# Varying an antibody against a DsrE/DsrF-like protein

The target is a DsrE/DsrF-like family protein from Clostridiales Family XVII. Incertae Sedis.

Target sequence: MVLRNIVNLMHEMPDLFIELVVHGAGLSLAVATETTLKDEIADLQDKGVTIAVCQNTMQAQNLTASDLLPGMTMVRAGIAEIVRRQQEGFSYVKP

Starting antibody Fv, with each chain numbered sequentially: VH: QVQLVQSGAEVKKPGASVKVSCKASGYTFLNSKINWVRQATGQGLEWMGWMNPYTGKTGYAQKFQGRVTMTRNTSISTAYMELSSLRSEDTAVYYCARIDLGPTPRLAQAMDVWGQGTTVTVSS VL: QSVLTQPPSVSAAPGQKVTISCSGSSSNIGRLFVYWYQQLPGTAPKLLIYSNNYRASGIPDRFSGSKSGTSATLGITGLQTGDEADYYCGTFDPDDNRRWVFGGGTKLTVL

Backbone model:
Amino acid sequence: MVLRNIVNLMHEMPDLFIELVVHGAGLSLAVATETTLKDEIADLQDKGVTIAVCQNTMQAQNLTASDLLPGMTMVRAGIAEIVRRQQEGFSYVKP
Amino acid sequence: QVQLVQSGAEVKKPGASVKVSCKASGYTFLNSKINWVRQATGQGLEWMGWMNPYTGKTGYAQKFQGRVTMTRNTSISTAYMELSSLRSEDTAVYYCARIDLGPTPRLAQAMDVWGQGTTVTVSS
Amino acid sequence: QSVLTQPPSVSAAPGQKVTISCSGSSSNIGRLFVYWYQQLPGTAPKLLIYSNNYRASGIPDRFSGSKSGTSATLGITGLQTGDEADYYCGTFDPDDNRRWVFGGGTKLTVL
């Protein structure tokens, strides 16, 4: 569902910066051994989507960067990343 | 230091194949996508295709479909481009260039690091 | 015959300003991000401008990019002899085989 919405957004607005911030319960999407969406995530990255992963959530689950799919951007806290991007002029869209 | 180092110059006869290598260092190879771009003497840049080192997936420009194969060896952080059925028009400098898949959103899809180029000469 | 059209050459004196145009259509520049690359003689291309108007790391602010409608422009102020190079615009299309398309290139001469 979330990934389909991103694909639709890119199709309609291909000159848009898109950052998917993964935190909380959503972290499993980015964990190599847990995710069922490896190919879909790689496809989004290949099309220019940045995937930001919350380090605070990783620490809470005893995960490290080596547990993740490749190409992830590490951010300390997901909520702070959302606020920072909004200050830079990004629109926030909750899927 | 982030860099891409390509294999040396090649001289080939028409009908032969060439395989150019592109070794990545100073960053995590799997966190990138590799593009191949060529440039004939005195001409502009011509995009040939992309390859994702993690998935192994590729996409080729229509002009090169059926003649080009882009591969990699992840254990040595090296990408390859092989062009077959060479003709004199394939004489060019061949570049690899990376797209870093983990940059800020604003940098995404820029070819920010380029190899030094590999000259391929096709002559009879 | 690139779908992105650039003037073949431009020239200006040291210290002056020059602009390099890149003309396209609604199917490319009108909907996609535009990038600019510098190629100094005998070297590989180097990223100058990404995503219409952002400078790459280490690129001085006398280089600028802009886009309006179906046309993009690279601006260079305070020209130096070291700016003599070929300049290429380009677009990336995530919906069309993640294809890159380059303009034909513009040779800048600093007189």
């Amino acid at each position: 569902m979330v990934l389909r919405n991103i694909v639709n957004l890119m199709h309609e607005m291909p000159d848009l910066f898109i950052e998917l911030v993964v935190h909380g319960a959503g972290l499993s999407l980015a964990v190599a051994t847990e995710t069922t969406l490896k190919d879909e995530i790689a496809d989004l990255q290949d099309k220019g989507v940045t995937i930001a992963v919350c380090q605070n959530t990783m620490q809470a689950q005893n995960l490290t960067a080596s547990d993740l799919l490749p190409g992830m951007t590490m951010v300390r806290a997901g909520i702070a990343e959302i606020v920072r991007r909004q200050q830079e002029g990004f629109s926030y869209v909750k899927p | 230091q982030v860099q891409l180092v390509q294999s040396g110059a090649e001289v080939k006869k028409p009908g032969a194949s060439v395989k150019v290598s592109c070794k990545a260092s100073g960053y995590t190879f799997l966190n990138s996508k590799i593009n191949w771009v060529r440039q004939a003497t005195g001409q502009g840049l011509e995009w040939m295709g992309w390859m994702n080192p993690y998935t192994g997936k590729t996409g080729y420009a229509q002009k090169f479909q059926g003649r080009v194969t882009m591969t990699r060896n992840t254990s040595i952080s090296t990408a390859y481009m092989e062009l077959s059925s060479l003709r004199s028009e394939d004489t060019a400098v061949y570049y690899c260039a990376r797209i870093d898949l983990g940059p800020t959103p604003r940098l995404a899809q820029a070819m920010d690091v380029w190899g030094q180029g590999t000259t391929v000469t096709v002559s009879s | 015959q690139s779908v992105l059209t650039q003037p073949p050459s431009v020239s200006a004196a040291p210290g002056q300003k020059v602009t390099i145009s890149c003309s396209g259509s609604s199917s490319n520049i009108g909907r996609l991000f535009v990038y600019w690359y510098q190629q100094l003689p005998g070297t590989a291309p180097k990223l100058l401008i990404y995503s219409n108007n952002y400078r790459a790391s280490g690129i001085p602010d006398r280089f600028s990019g802009s886009k309006s409608g179906t046309s993009a422009t690279l601006g260079i102020t305070g020209l130096q002899t070291g700016d003599e190079a070929d300049y290429y615009c380009g677009t990336f299309d995530p919906d069309d085989n993640r294809r890159w398309v380059f303009g034909g290139g513009t040779k800048l001469t600093v007189l």

Every structure and outcome here is a computer prediction, not a laboratory measurement.

Design 1. Q: Should heavy K57G be avoided? A: Yes, predicted binding drops. Heavy K57, in CDR-H2, only grazes target D39, and the glycine variant cannot be placed on the target with confidence. Losing a positive charge near an acidic residue may matter, as may a looser loop, but the contacts cannot settle it. The starting antibody remains the current lead.

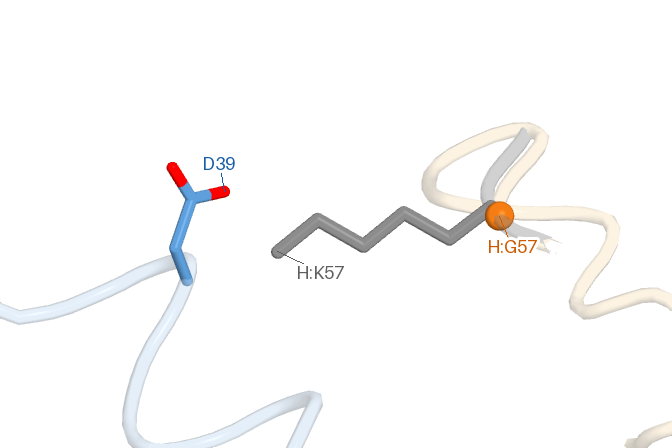
Heavy K57G, laid onto the earlier pose, with the old side chain in gray, the new residue in orange and target D39 in blue. Here and below, any dashes link polar atoms that lie close in one sampled model; the text goes by what most predictions agree on, which may be fewer bonds.

Design 2. Q: Is light F33Y predicted to be deleterious to binding? A: Yes, it is, and the change is dropped. In CDR-L1, light F33 rests against target D15, L16 and F17. Tyrosine adds only a hydroxyl to the ring, which suggests that a polar tip is unwelcome here, though the variant's pose is too uncertain to show why.

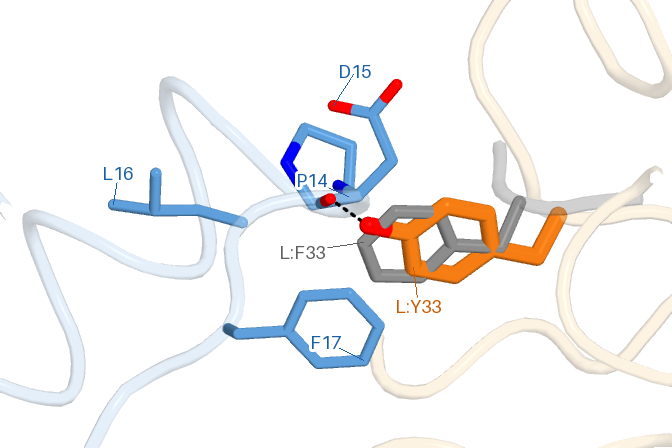
Light F33Y beside target P14, D15, L16 and F17.

Design 3. Q: Where does heavy T104D stand relative to the current lead? A: Ahead in predicted binding, so it takes over. Heavy T104, in CDR-H3, brushes target T50 and R85, while the aspartate brushes only T50. Nearby, heavy R106 gains contact with target F90, heavy P105 loses its packing against target F17 and E19, and heavy Q109 loses a hydrogen bond to the backbone of target Q45. A negative charge plausibly suits the neighborhood of target R85, but this model shows no salt bridge between them.

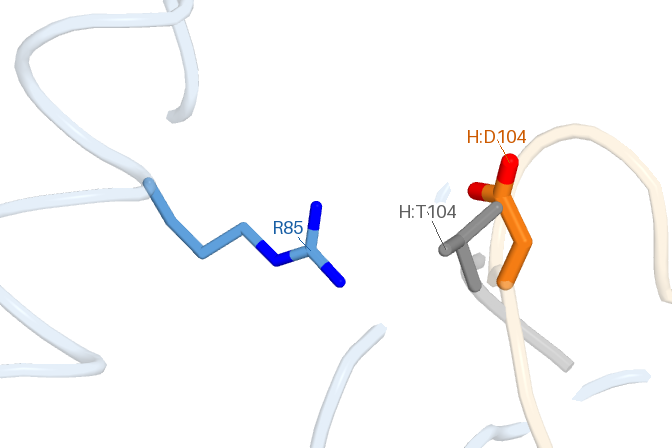
Heavy T104D with target R85.

Design 4. Q: Is heavy P103A a gain or a loss for predicted binding? A: Seemingly a gain, and it joins T104D in the current lead. The CDR-H3 proline makes only glancing contact with target T73 and R85. With alanine, the backbone hydrogen-bonds to target T50, and neighboring heavy D104 forms a salt bridge with target R85. Proline restricts the backbone and has no amide hydrogen, so replacing it may let the loop settle more comfortably.

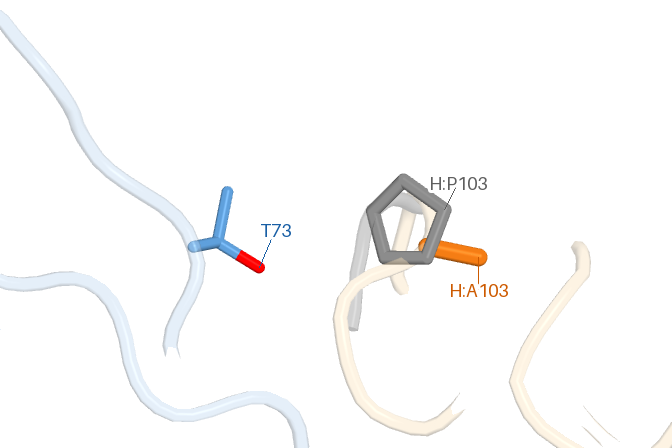
Heavy P103A near target T73.

Design 5. Q: Does heavy N31V reduce predicted binding? A: Yes, it does, so the asparagine stays. Heavy N31, in CDR-H1, lies against target G71 and hydrogen-bonds to its backbone. Valine touches target P70 and G71, but its side chain cannot make that bond. Heavy L30 also loses contact with target P70, and the salt bridge from heavy D104 to target R85 disappears. The new nonpolar contact apparently does not cover these losses.

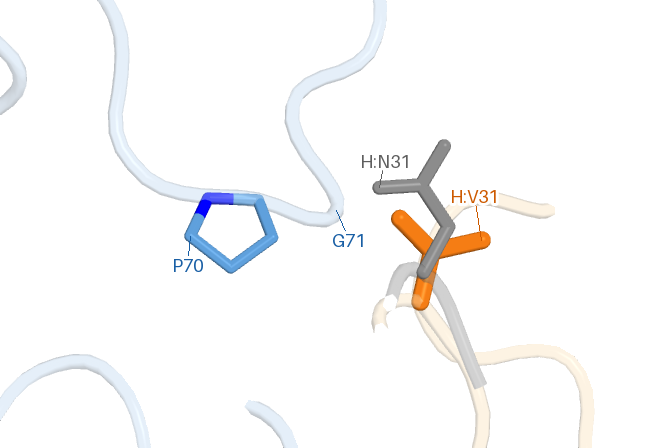
Heavy N31V alongside target P70 and G71.

Design 6. Q: Would heavy Q109R be a stronger or a weaker candidate in the predictions? A: Stronger, it seems, and the change is carried forward. The CDR-H3 glutamine sits against target K47 and G48. Arginine keeps the G48 contact and hydrogen-bonds to the backbone of target P14 and L16. Its long side chain ends in several hydrogen-bond donors, which probably lets it reach carbonyl oxygens that glutamine leaves unused.

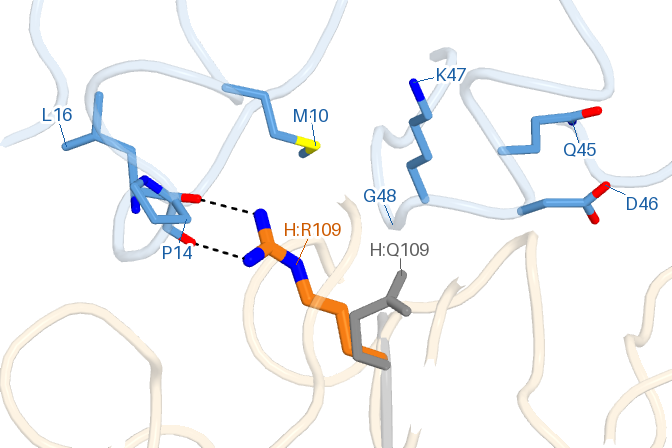
Heavy Q109R among target residues including P14, L16, K47 and G48.

Design 7. Q: Should heavy L30F be avoided? A: Not necessarily; it is predicted to be neutral. Leucine and phenylalanine at this CDR-H1 position both lean on target P70. The larger ring finds no additional partner, so leucine appears to supply all the nonpolar surface this contact needs. The current lead is unchanged.

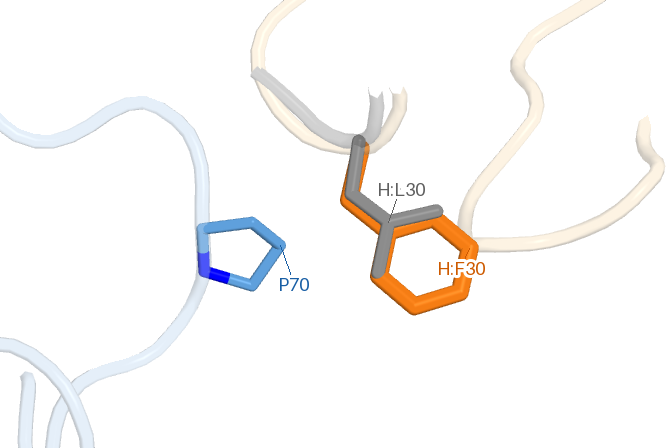
Heavy L30F next to target P70.

Design 8. Q: Is heavy K33R deleterious to modelled binding? A: No, it is neutral, and the lysine stays. Heavy K33, in CDR-H1, touches target D46 and hydrogen-bonds to its backbone. Arginine still touches D46 and forms a salt bridge with it, while the hydrogen bond moves to the backbone of target A42. Heavy L101 picks up target G71, but heavy N52 stops packing against target D46. The exchange looks roughly even.

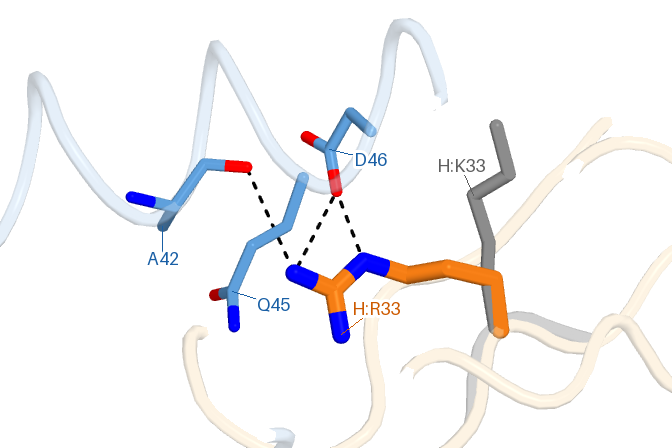
Heavy K33R with target A42, Q45 and D46.

Design 9. Q: Where does heavy R106L stand against the current lead? A: Behind it in predicted binding, so it is set aside. Heavy R106, in CDR-H3, lies against target F17 and F90 and forms a salt bridge with target E88, despite the nearby positive charge of target R85. Leucine keeps only the F17 contact. Removing the like charge, and regaining a backbone hydrogen bond from heavy A103 to target T50, apparently cannot make up for the rest.

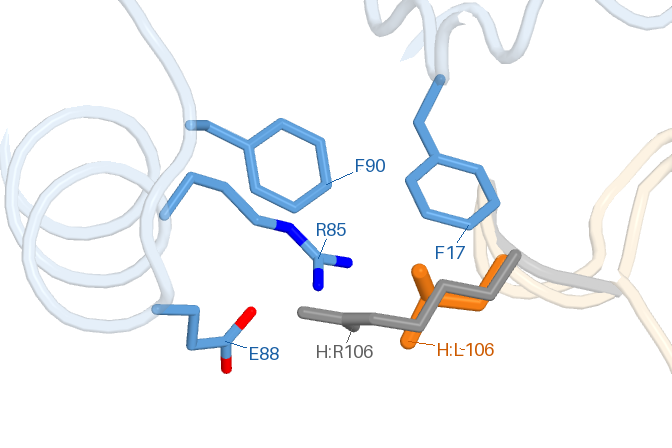
Heavy R106L with target F17, R85, E88 and F90.

Design 10. Q: Is heavy A103L a gain or a loss for computed binding? A: Seemingly a loss, and alanine is kept. Both residues make only marginal contact with target T50 and T73, so the contacts do not explain the drop. Leucine adds hydrophobic bulk to CDR-H3 without finding a target surface to bury it against.

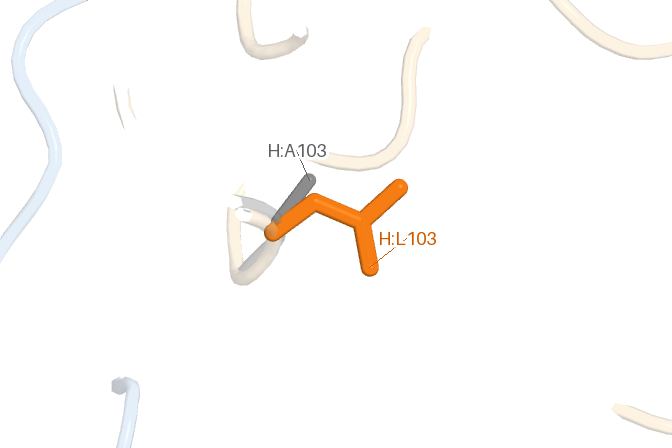
Heavy A103L, with no target residue close enough to be drawn.

Design 11. Q: Does heavy A103G reduce predicted binding? A: No, it holds, and the current lead stays as it is. Where alanine skims target T50 and T73, glycine makes a backbone hydrogen bond to T73. The methyl group seems dispensable, which suggests that the earlier gain from heavy P103A owes more to removing proline than to adding alanine.

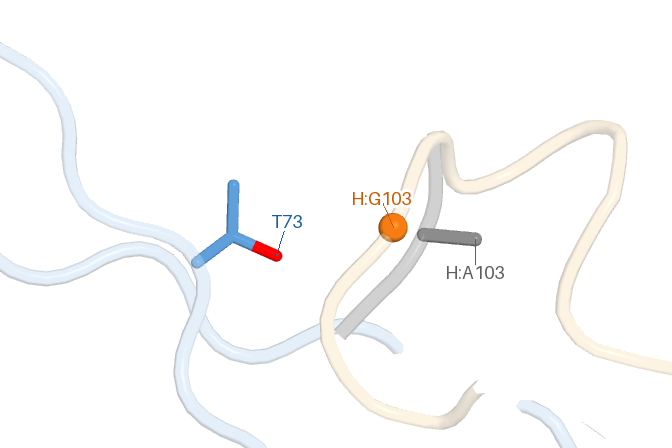
Heavy A103G near target T73.

Design 12. Q: Would heavy G102T make a stronger or a weaker predicted binder? A: Stronger, it seems, and it becomes the current lead. The CDR-H3 glycine already hydrogen-bonds to target T73 through its backbone. Threonine preserves that bond and adds packing against target G71. The extra contact is a likely source of the gain, and a branched side chain may also steady the loop.

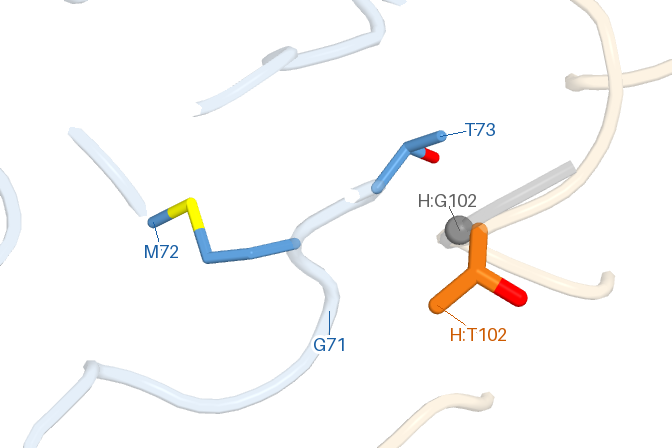
Heavy G102T beside target G71, M72 and T73.

Design 13. Q: Should light F33Y be avoided when made on the updated current lead? A: Yes, predicted binding drops again, so phenylalanine stays. This time the pose can be read: tyrosine keeps the ring's contacts with target D15, L16 and F17 and adds hydrogen bonds to the backbone of D15 and L16. Meanwhile, light D95 loses its packing against target H11. The new bonds may not repay the cost of stripping water from the hydroxyl and disturbing another contact.

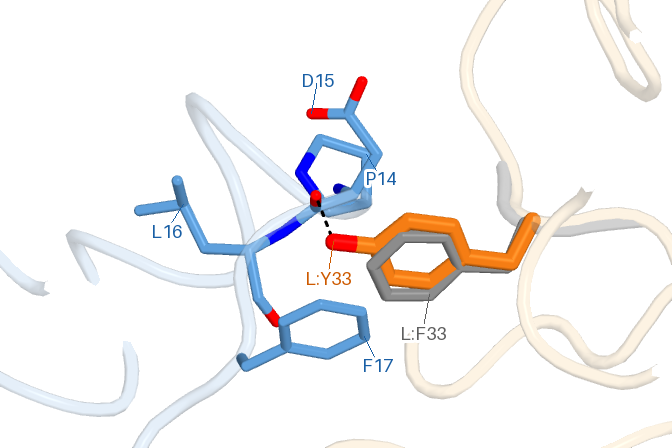
Light F33Y with the target stretch from P14 to F17.

Design 14. Q: Is heavy K33N deleterious to predicted binding? A: No, it is neutral, and it is not adopted. Lysine rests on target D46 and bonds to its backbone, while asparagine makes its own hydrogen bond to D46. Around target K47, heavy R109 gains a bond to the backbone, and light R98 loses both its packing and a close approach of like charges. Lysine, arginine and asparagine fare alike, so a polar link to target D46 seems sufficient, charged or not.

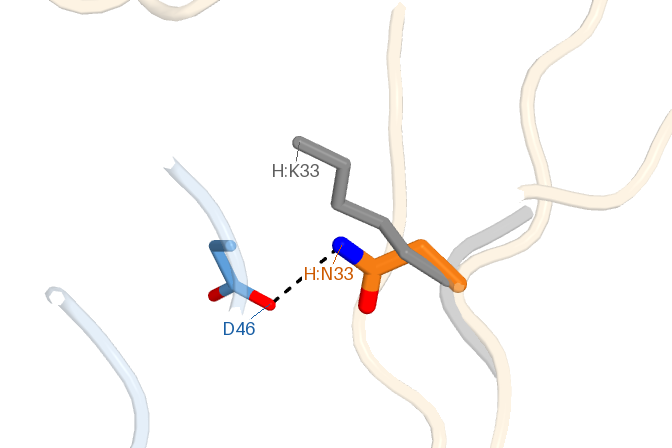
Heavy K33N next to target D46.

Design 15. Q: Where does heavy R109Q stand relative to the current lead? A: Behind it in modelled binding, so arginine is retained. Going back to glutamine gives up the hydrogen bonds to the backbone of target P14 and L16 and leaves packing against target K47 and G48. Heavy A103 regains its backbone bond to target T50, evidently without compensating. The reversal supports the idea that arginine's reach matters here.

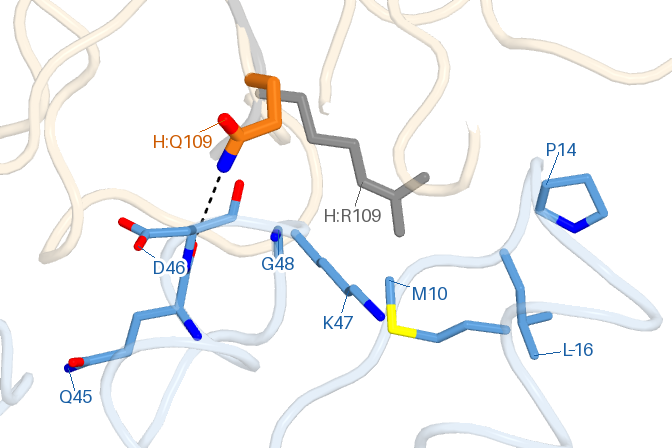
Heavy R109Q among target residues including P14, L16, K47 and G48.

Design 16. Q: Is heavy A103Q a gain or a loss for predicted binding? A: Seemingly neither; it is a wash, and alanine stays. Alanine only grazes target T50 and T73, while glutamine bonds to T50 through its backbone. That bond comes and goes across designs without tracking their outcomes. Since glutamine is tolerated, size alone is unlikely to explain leucine's poorer showing here.

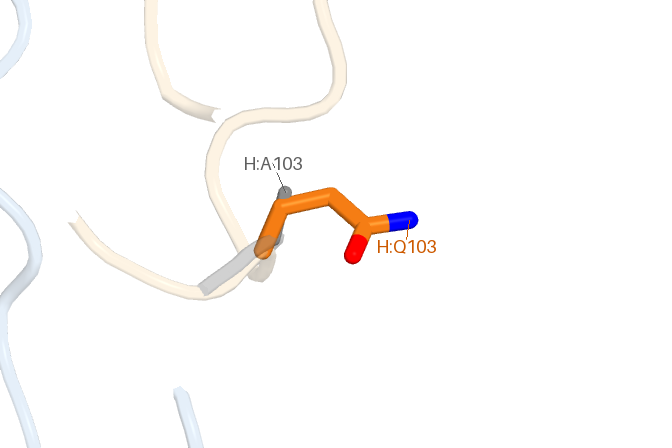
Heavy A103Q, with no target residue near enough to appear.

Design 17. Q: Does heavy L30F reduce predicted binding now that heavy T102 is in place? A: No, it holds, as it does without that threonine. Either side chain contacts just target P70, so this CDR-H1 site again seems indifferent to the choice between them. The current lead keeps leucine.

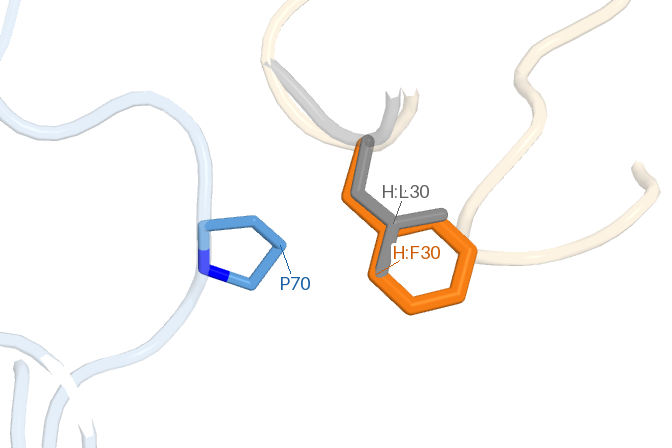
Heavy L30F with target P70.

Design 18. Q: Would light S51L be a stronger or a weaker candidate in the predictions? A: Far weaker, it seems, and serine stays. Both residues touch target F17 from CDR-L2, but with leucine, light Y54 loses its own contact with that ring. Packing also disappears between light D95 and target H11 and between heavy R109 and target G48, although hydrogen bonds form from heavy A103 to target T50 and from heavy R109 to the backbone of target K47. The larger side chain probably crowds target F17 and shifts the wider interface.

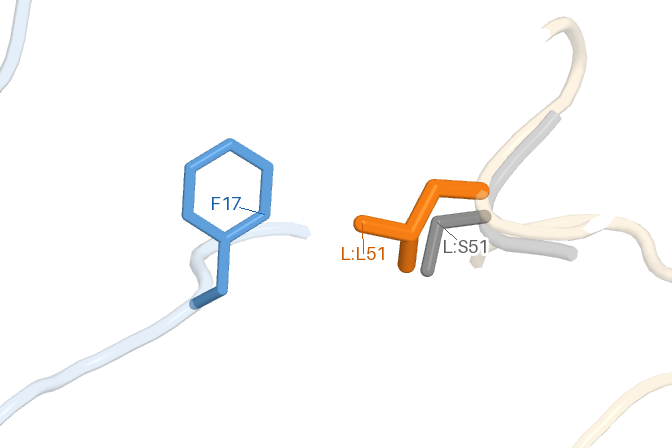
Light S51L beside target F17.

The best overall is design 12, which carries heavy G102T/P103A/T104D/Q109R, all in CDR-H3. Its predicted binding is far better than that of the starting antibody, and its interface is modelled with moderate confidence.

Final sequence: VH: QVQLVQSGAEVKKPGASVKVSCKASGYTFLNSKINWVRQATGQGLEWMGWMNPYTGKTGYAQKFQGRVTMTRNTSISTAYMELSSLRSEDTAVYYCARIDLTADPRLARAMDVWGQGTTVTVSS VL: QSVLTQPPSVSAAPGQKVTISCSGSSSNIGRLFVYWYQQLPGTAPKLLIYSNNYRASGIPDRFSGSKSGTSATLGITGLQTGDEADYYCGTFDPDDNRRWVFGGGTKLTVL

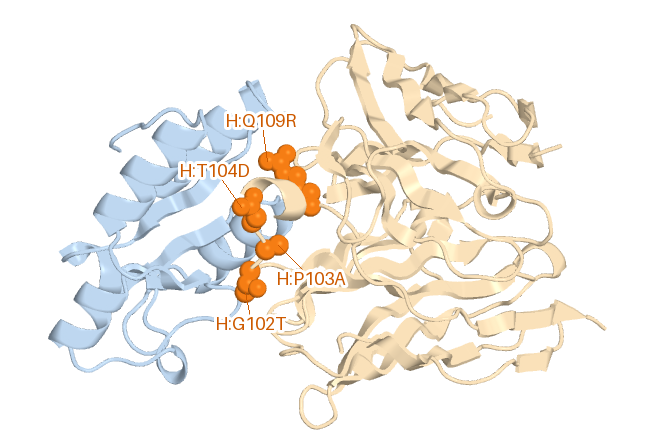
The whole final complex, with the target in pale blue, the antibody in pale orange and the side chains that differ from the start as orange spheres.

So what does this target want from a binder? In CDR-H3, the predictions favor threonine at heavy 102, against target G71 and T73, and arginine at heavy 109, reaching the backbone of target P14 and L16. They also favor complementary charges, with heavy D104 facing target R85 and heavy R106 pairing with target E88 while touching F17. Heavy 103 accepts alanine, glycine or glutamine, and does less well with proline or leucine.

In CDR-H1, the predictions prefer a hydrogen-bonding asparagine to valine at heavy 31. There is more freedom at heavy 30, where leucine or phenylalanine covers target P70, and at heavy 33, where lysine, arginine or asparagine engages target D46. Lysine is preferred to glycine at heavy 57 and forms a salt bridge with target D43 in the final model. Heavy N52 and light R98 also engage this acidic patch, though no design varies them.

On the light chain, the predictions favor preserving the fit around target F17, with phenylalanine at light 33 and a small serine at light 51. The changes to avoid there are a hydroxyl on the light 33 ring, despite the hydrogen bonds it can add, and above all the bulk of leucine at light 51.